Shaping a nanobody against a UspA-like protein

The target was a universal stress protein, UspA-like, from Salinarchaeum, and the sequence may cover just one of its domains. All structures and binding effects described here were predicted by computation, and none was measured.

Target: MSYLVPFDDSPLSRTALRRAGEFGRVMDERVVALVVVPPSTDYAREKGWIDPGEPYDADRIERGLRAAAREIAPDAEVRVETTEETDYRASMTTDVVRRIRQVAGDLEASVLFIGTANAGSVVTPVASVGSPVSDDPQYDVHLVRHADEDLAD

Starting nanobody: DVQLVESGGGLVQPGGSLRLSCAASGRTSSIDAMGWFRQAPGKAREFVVAIWNDGDILDAVSLEGRFTISRDNAKNTVYLQINSLRPEDTAVYYCASIVRLREDDPSPRSLELYWGQGTLVTVSS

In silico complex, binder last:
Amino acid sequence: MSYLVPFDDSPLSRTALRRAGEFGRVMDERVVALVVVPPSTDYAREKGWIDPGEPYDADRIERGLRAAAREIAPDAEVRVETTEETDYRASMTTDVVRRIRQVAGDLEASVLFIGTANAGSVVTPVASVGSPVSDDPQYDVHLVRHADEDLAD
Amino acid sequence: DVQLVESGGGLVQPGGSLRLSCAASGRTSSIDAMGWFRQAPGKAREFVVAIWNDGDILDAVSLEGRFTISRDNAKNTVYLQINSLRPEDTAVYYCASIVRLREDDPSPRSLELYWGQGTLVTVSS
């Protein structure tokens, strides 16, 4: 069983990761910080991972996000994923959300800790979809709505 | 040290409601979060709900919103409102608190979990 934390270094995601690290420590649960880095300069700029005019460099972005995650939750496993080039009409955010759901299923995560900026369609309410179908595992969701003051930019 | 004292357990009929209380005393300024767990006969202890100092809540989706936590900061007390009780909700309910042992160490290693003694809730079939 594990806790999954989608992490993009936003204040809310930093707060979510800290809480997962704290809760995982006291519950003796594995914590996985999930960093999804799509192949998109625009997405990286919107996330603040690169400065305006800075070229896209996936390896540099990945190293920075791993370091940021480890500073907040040193005992967390950091998993880095990318997206498939399959959705030419939707935003990169849609593809990122799809990957987060896939990893949550693969890890059989028991709890997702999500910052509100990441939330929305990542959550799959079991009762809401009435859906048996999907292979989607059931997990609890902690929505972080307030960033800790020391983690805000 | 933090001490937790639960109250409010008892026997109720299916469809009924209960309100559990947990009062914290001692070094309560070191508490980061408080919450509730439960343990049914022959089962592992399972998470129910927790509330952080800023009011953010983590609750178990499987409980379908029937369990509501609230906090009275002036009394260092959290409450668990349990509605639409079912026989499978029969369990010992434990209050827990996450306490930071060292204020100068923000890492999870400085955290400990303190438990109350538990209060029994029995839902008659």

Residues are numbered sequentially along each chain, without an antibody numbering scheme. The starting design sat across a target helix bearing R19, E22, F23 and V26, and a neighboring strand around H142. CDR3 lay along the helix, while CDR2 reached from helix to strand. The nanobody's framework residues F37 and F47 rested on target M27 and F23, respectively. Each variant was compared with the incumbent, the best design up to that point.

1. P108Q replaced a CDR3 proline that rested against target G21, E22 and R25. It was predicted to be neutral. The glutamine found no lasting partner, but binder R109 formed a salt bridge to target E22 as binder R100 lost its own, which may have evened things out. The starting design stayed.

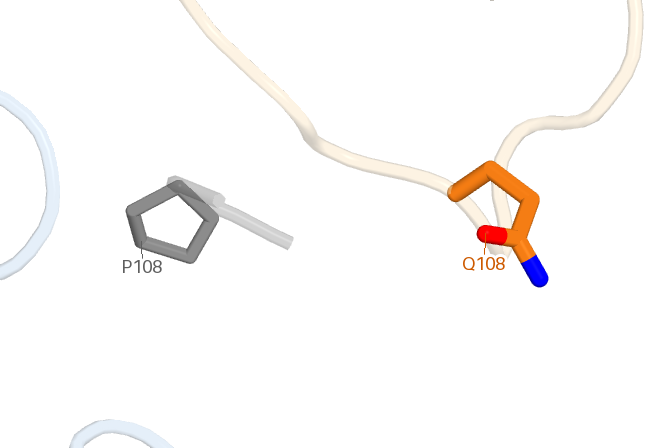
P108Q in close-up, with the old side chain gray, the new one orange, and no target residue (blue in these views) near enough to draw. Here and below, any dashes link polar atoms that lie close in one sampled model; a bond that most other predictions lack is treated as absent in the text.

2. L58E put an acid in place of a CDR2 leucine that lay against target F23, V111, F113 and H142. The variant ranked about level with the incumbent and was not kept. In a shifted pose, the glutamate formed a salt bridge with target R19 and a hydrogen bond with H142, perhaps making up for the lost hydrophobic contacts.

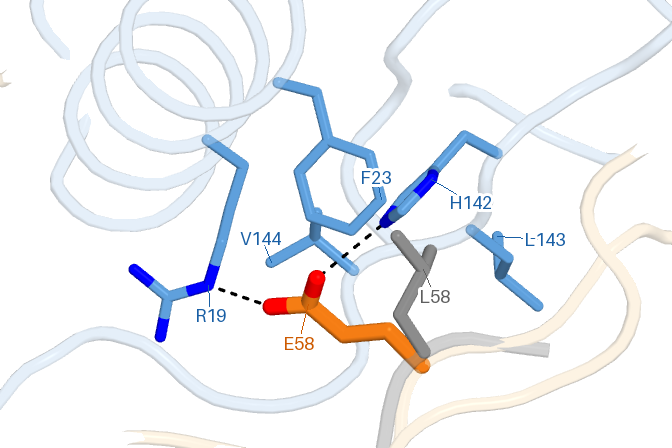
L58E with target R19, F23, H142, L143 and V144.

3. I98D changed a CDR3 isoleucine that touched target F23 and V26. It ranked worse. No reliable binding pose emerged, but a charged group would probably be costly to bury against these two nonpolar residues.

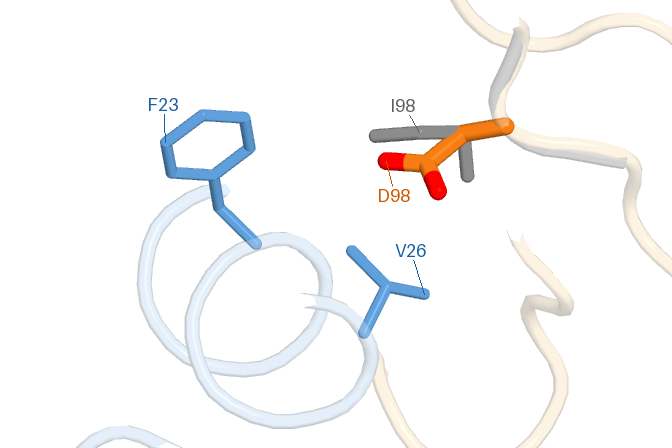
I98D with target F23 and V26.

4. I98R tried a long, positive side chain against the same target pair, F23 and V26. This was predicted to weaken binding greatly, and the pose was uncertain. Although acidic target E22 was nearby, the site seemed to accept neither sign of charge.

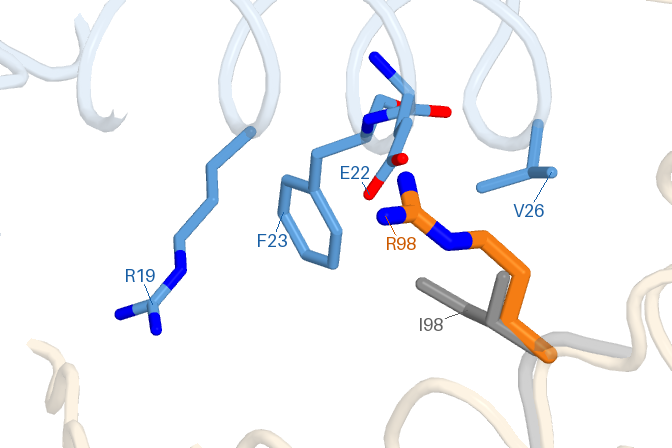
I98R with target R19, E22, F23 and V26.

5. L111E altered a CDR3 leucine that leaned on target E22. The variant underperformed in silico and could not be placed with confidence. Repulsion between the two glutamates is a plausible cause.

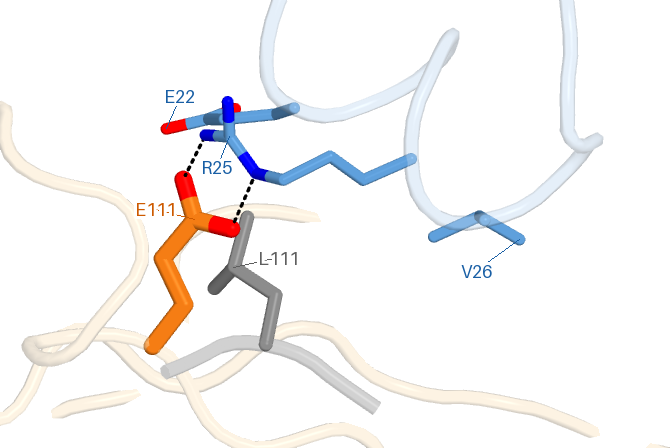
L111E with target E22, R25 and V26.

6. L58Y brought an aromatic ring to the leucine's spot among target F23, V111, F113 and H142. By the score it was inferior. With no dependable pose to inspect, one can only suspect that tyrosine was too large or rigid for the space.

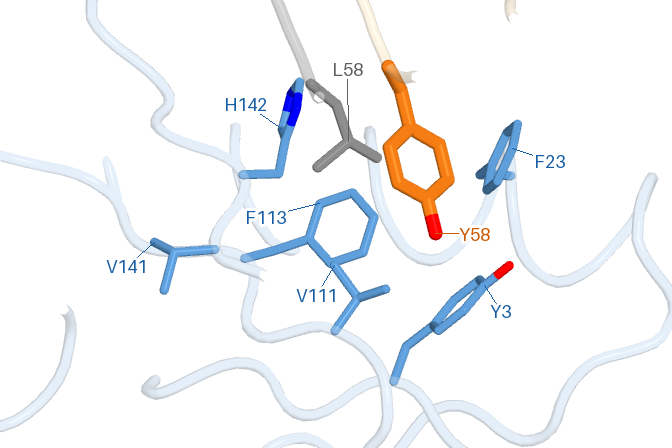
L58Y among target F23, V111, F113 and H142.

7. W52H shrank the CDR2 tryptophan that lay across target R19, F23 and H142. The substitution was predicted to be deleterious, and it left the binding mode unresolved. Histidine's smaller, more polar ring presumably covered less of this surface.

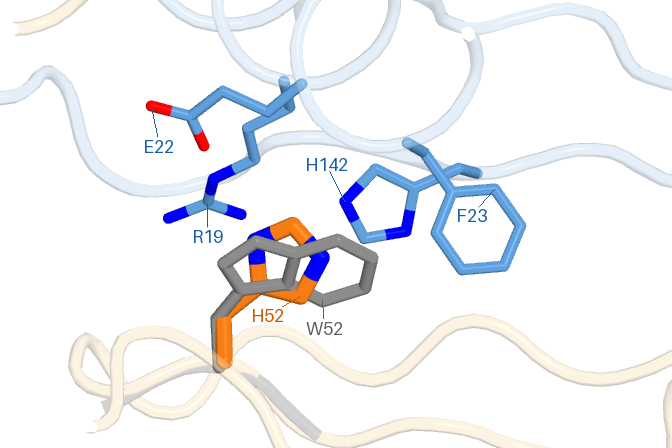
W52H with target R19, E22, F23 and H142.

8. W52D exchanged that tryptophan, with its contacts to target R19, F23 and H142, for a short acid. It ranked far worse and yielded no trustworthy pose. Any attraction to R19 was apparently a poor substitute for the broad ring.

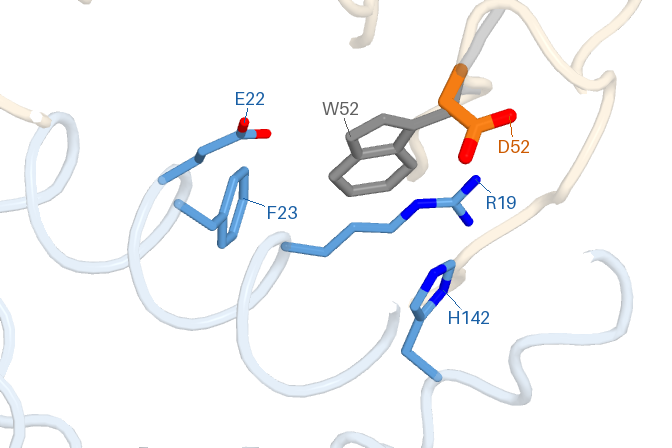
W52D beside target R19, E22, F23 and H142.

9. L58Q offered an uncharged polar side chain where leucine met target F23, V111, F113 and H142. Binding was predicted to weaken, with no clear pose. Glutamine probably gave up hydrophobic packing without being able to form the salt bridge that glutamate had made.

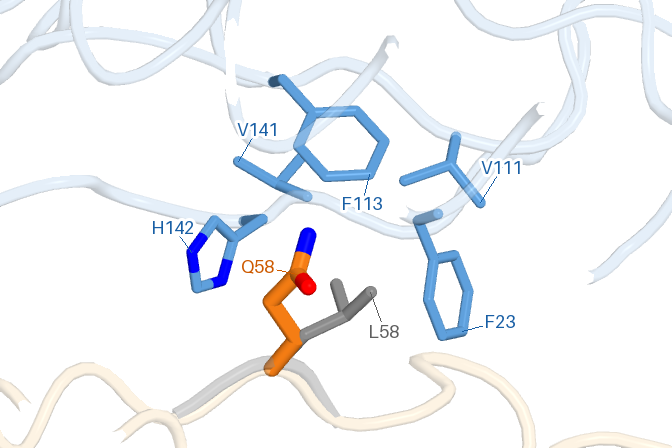
L58Q with target F23, V111, F113 and H142.

10. L58N placed a shorter amide against the same target patch of F23, V111, F113 and H142. This variant underperformed in silico, and its placement was doubtful. Asparagine is close to leucine in shape, which suggests that polarity mattered here as well as size.

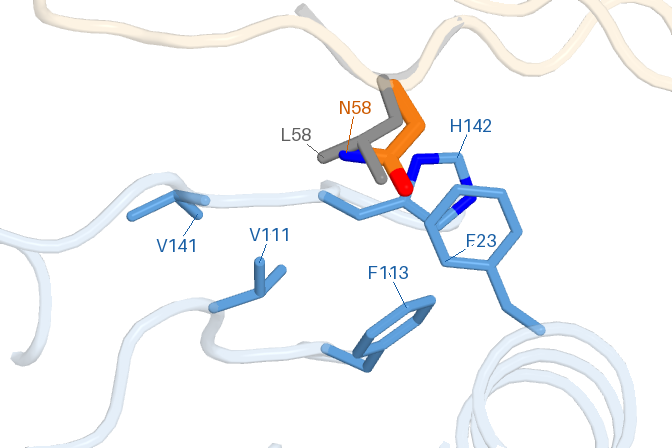
L58N beside target F23, V111, F113 and H142.

11. W52E substituted a longer acid for the tryptophan spanning target R19, F23 and H142. It was far inferior by the score and lacked a convincing pose. Extra reach did not rescue the acid, consistent with a need for a large, flat side chain.

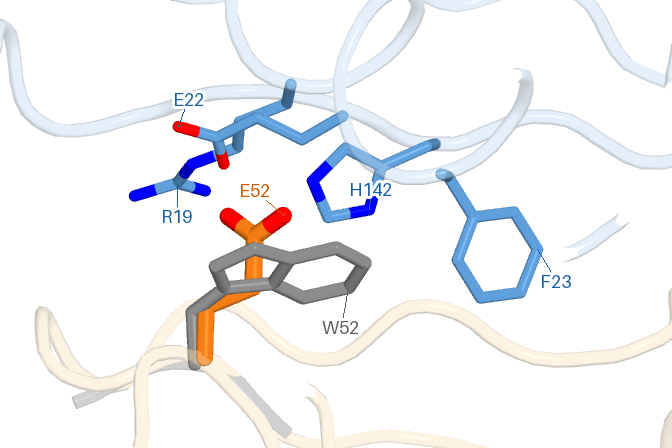
W52E near target R19, E22, F23 and H142.

12. I98M swapped the branched isoleucine on target F23 and V26 for a flexible methionine. It outperformed the incumbent in silico and took its place. Methionine kept both contacts and also reached target E22. The pose shifted, with binder W52 gaining a hydrogen bond to E22 and binder D54 losing its salt bridge to target R19. A longer side chain that remained nonpolar probably fitted the helix more closely.

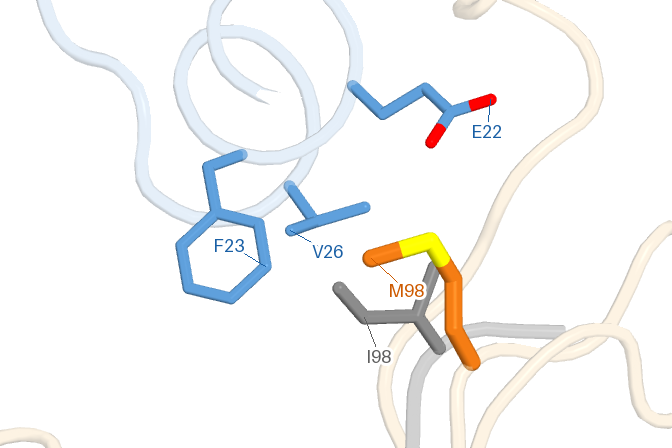
I98M with target E22, F23 and V26.

13. W52T, made with M98 in place, removed a tryptophan that now touched target R19 and F23 and hydrogen-bonded to E22. The prediction was strongly deleterious, and no firm pose was found. Threonine was likely too small to bridge those residues.

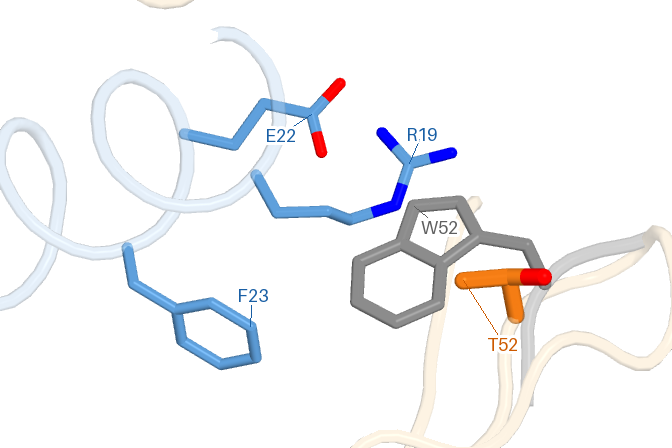
W52T with target R19, E22 and F23.

14. R109A trimmed a CDR3 arginine that had a salt bridge to target D75 and a backbone hydrogen bond with target R25. The variant ranked far better and became the incumbent. Alanine only grazed R25, but the pose moved again, restoring the salt bridge from binder D54 to target R19 and the contact of binder W52 with target H142. The arginine may have held the nanobody in a less favorable position, though the contacts do not fully explain so large a gain.

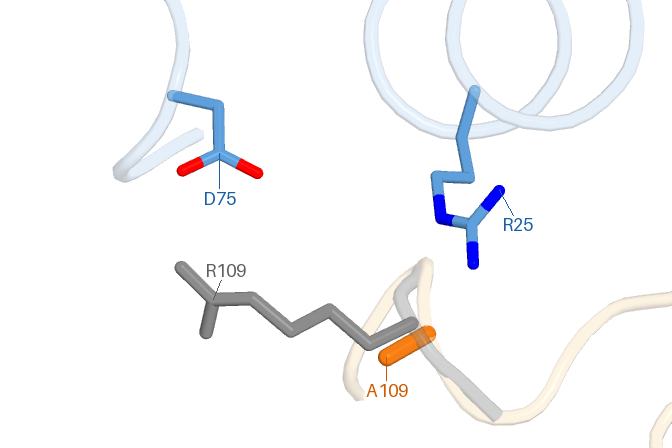
R109A with target R25 and D75.

15. L58W, on the I98M+R109A background, enlarged the leucine then touching target F23, V111 and H142. It was predicted to weaken binding sharply. The tryptophan lay against target R19, F113 and V144 instead, and backbone hydrogen bonds were lost between binder I57 and target H142 and between binder D56 and target R145. Its bulk seems to have disturbed how CDR2 met the strand.

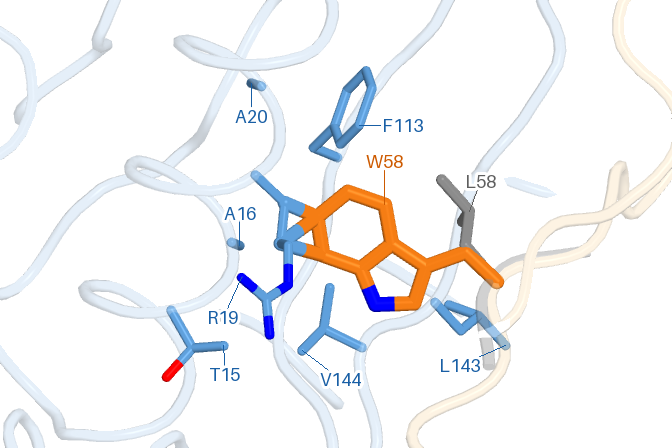
L58W with target R19, F113, L143 and V144.

16. M98H set an imidazole ring where methionine contacted target E22, F23 and V26. It underperformed badly in silico and gave no credible pose. Together with the aspartate and arginine results, this pointed to a site that prefers nonpolar side chains.

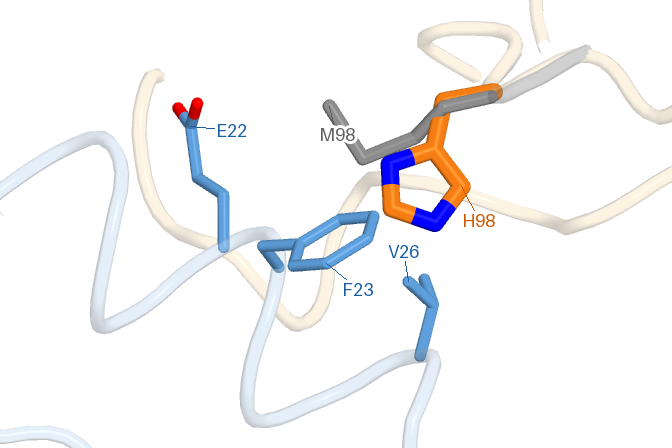
M98H with target E22, F23 and V26.

17. D56N removed the charge from a CDR2 aspartate that formed a salt bridge with target R19 and hydrogen bonds with H146 and the R145 backbone. The predicted effect was neutral, so the incumbent stood. In a shifted pose, asparagine hydrogen-bonded to target D148 instead, possibly offsetting what was lost.

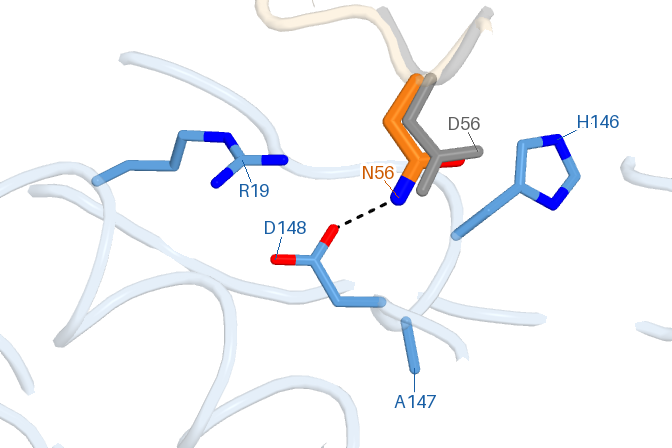
D56N with target R19, H146, A147 and D148.

18. D59E lengthened a CDR2 aspartate that only brushed target D140. It ranked about the same and was not carried forward. The new residue made a salt bridge with target R145 and a backbone-to-backbone hydrogen bond with L143. Why these brought no gain is unclear.

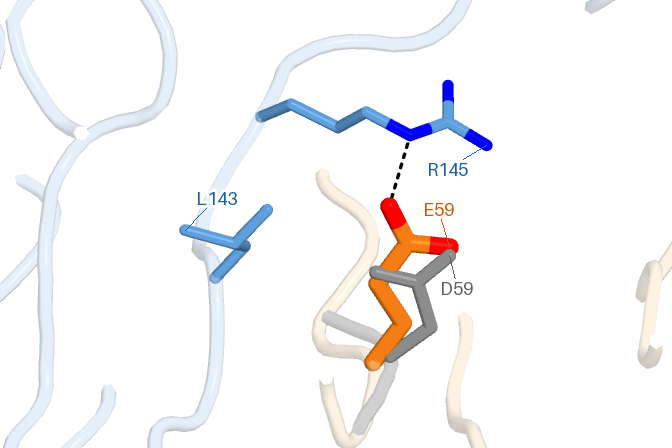
D59E with target L143 and R145.

The best design overall was I98M+R109A, which ranked far better than the start and had a confidently predicted interface.

Final nanobody: DVQLVESGGGLVQPGGSLRLSCAASGRTSSIDAMGWFRQAPGKAREFVVAIWNDGDILDAVSLEGRFTISRDNAKNTVYLQINSLRPEDTAVYYCASMVRLREDDPSPASLELYWGQGTLVTVSS

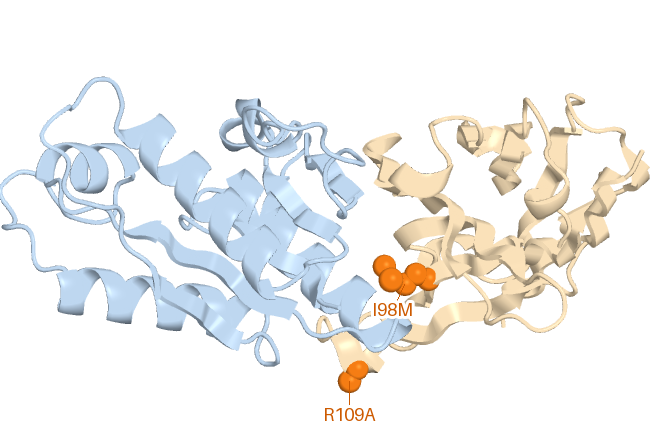
The final complex, with the target pale blue, the nanobody pale orange, and the side chains that differ from the start as orange spheres.

For this target, the predictions favor covering the patch around F23 with well-fitted hydrophobic side chains. On the binder, that means tryptophan at 52 across target R19, F23 and H142, methionine at 98 against target F23 and V26, and leucine at 58 between helix and strand, where only glutamate drew level. They also favor keeping leucine at binder 111 and using alanine in place of arginine at 109.

Polar contacts completed the modelled interface: binder D54 and D56 paired with target R19, binder R100 with target E22, and binder I57 made a backbone hydrogen bond with target H142. Salt bridges alone were a poor guide, since one was added at binder 59 and another removed at 56 with little predicted effect. The predictions argue against smaller or acidic residues at binder 52, charged or polar ones at 98, large aromatics or amides at 58, and an acid at 111 facing target E22.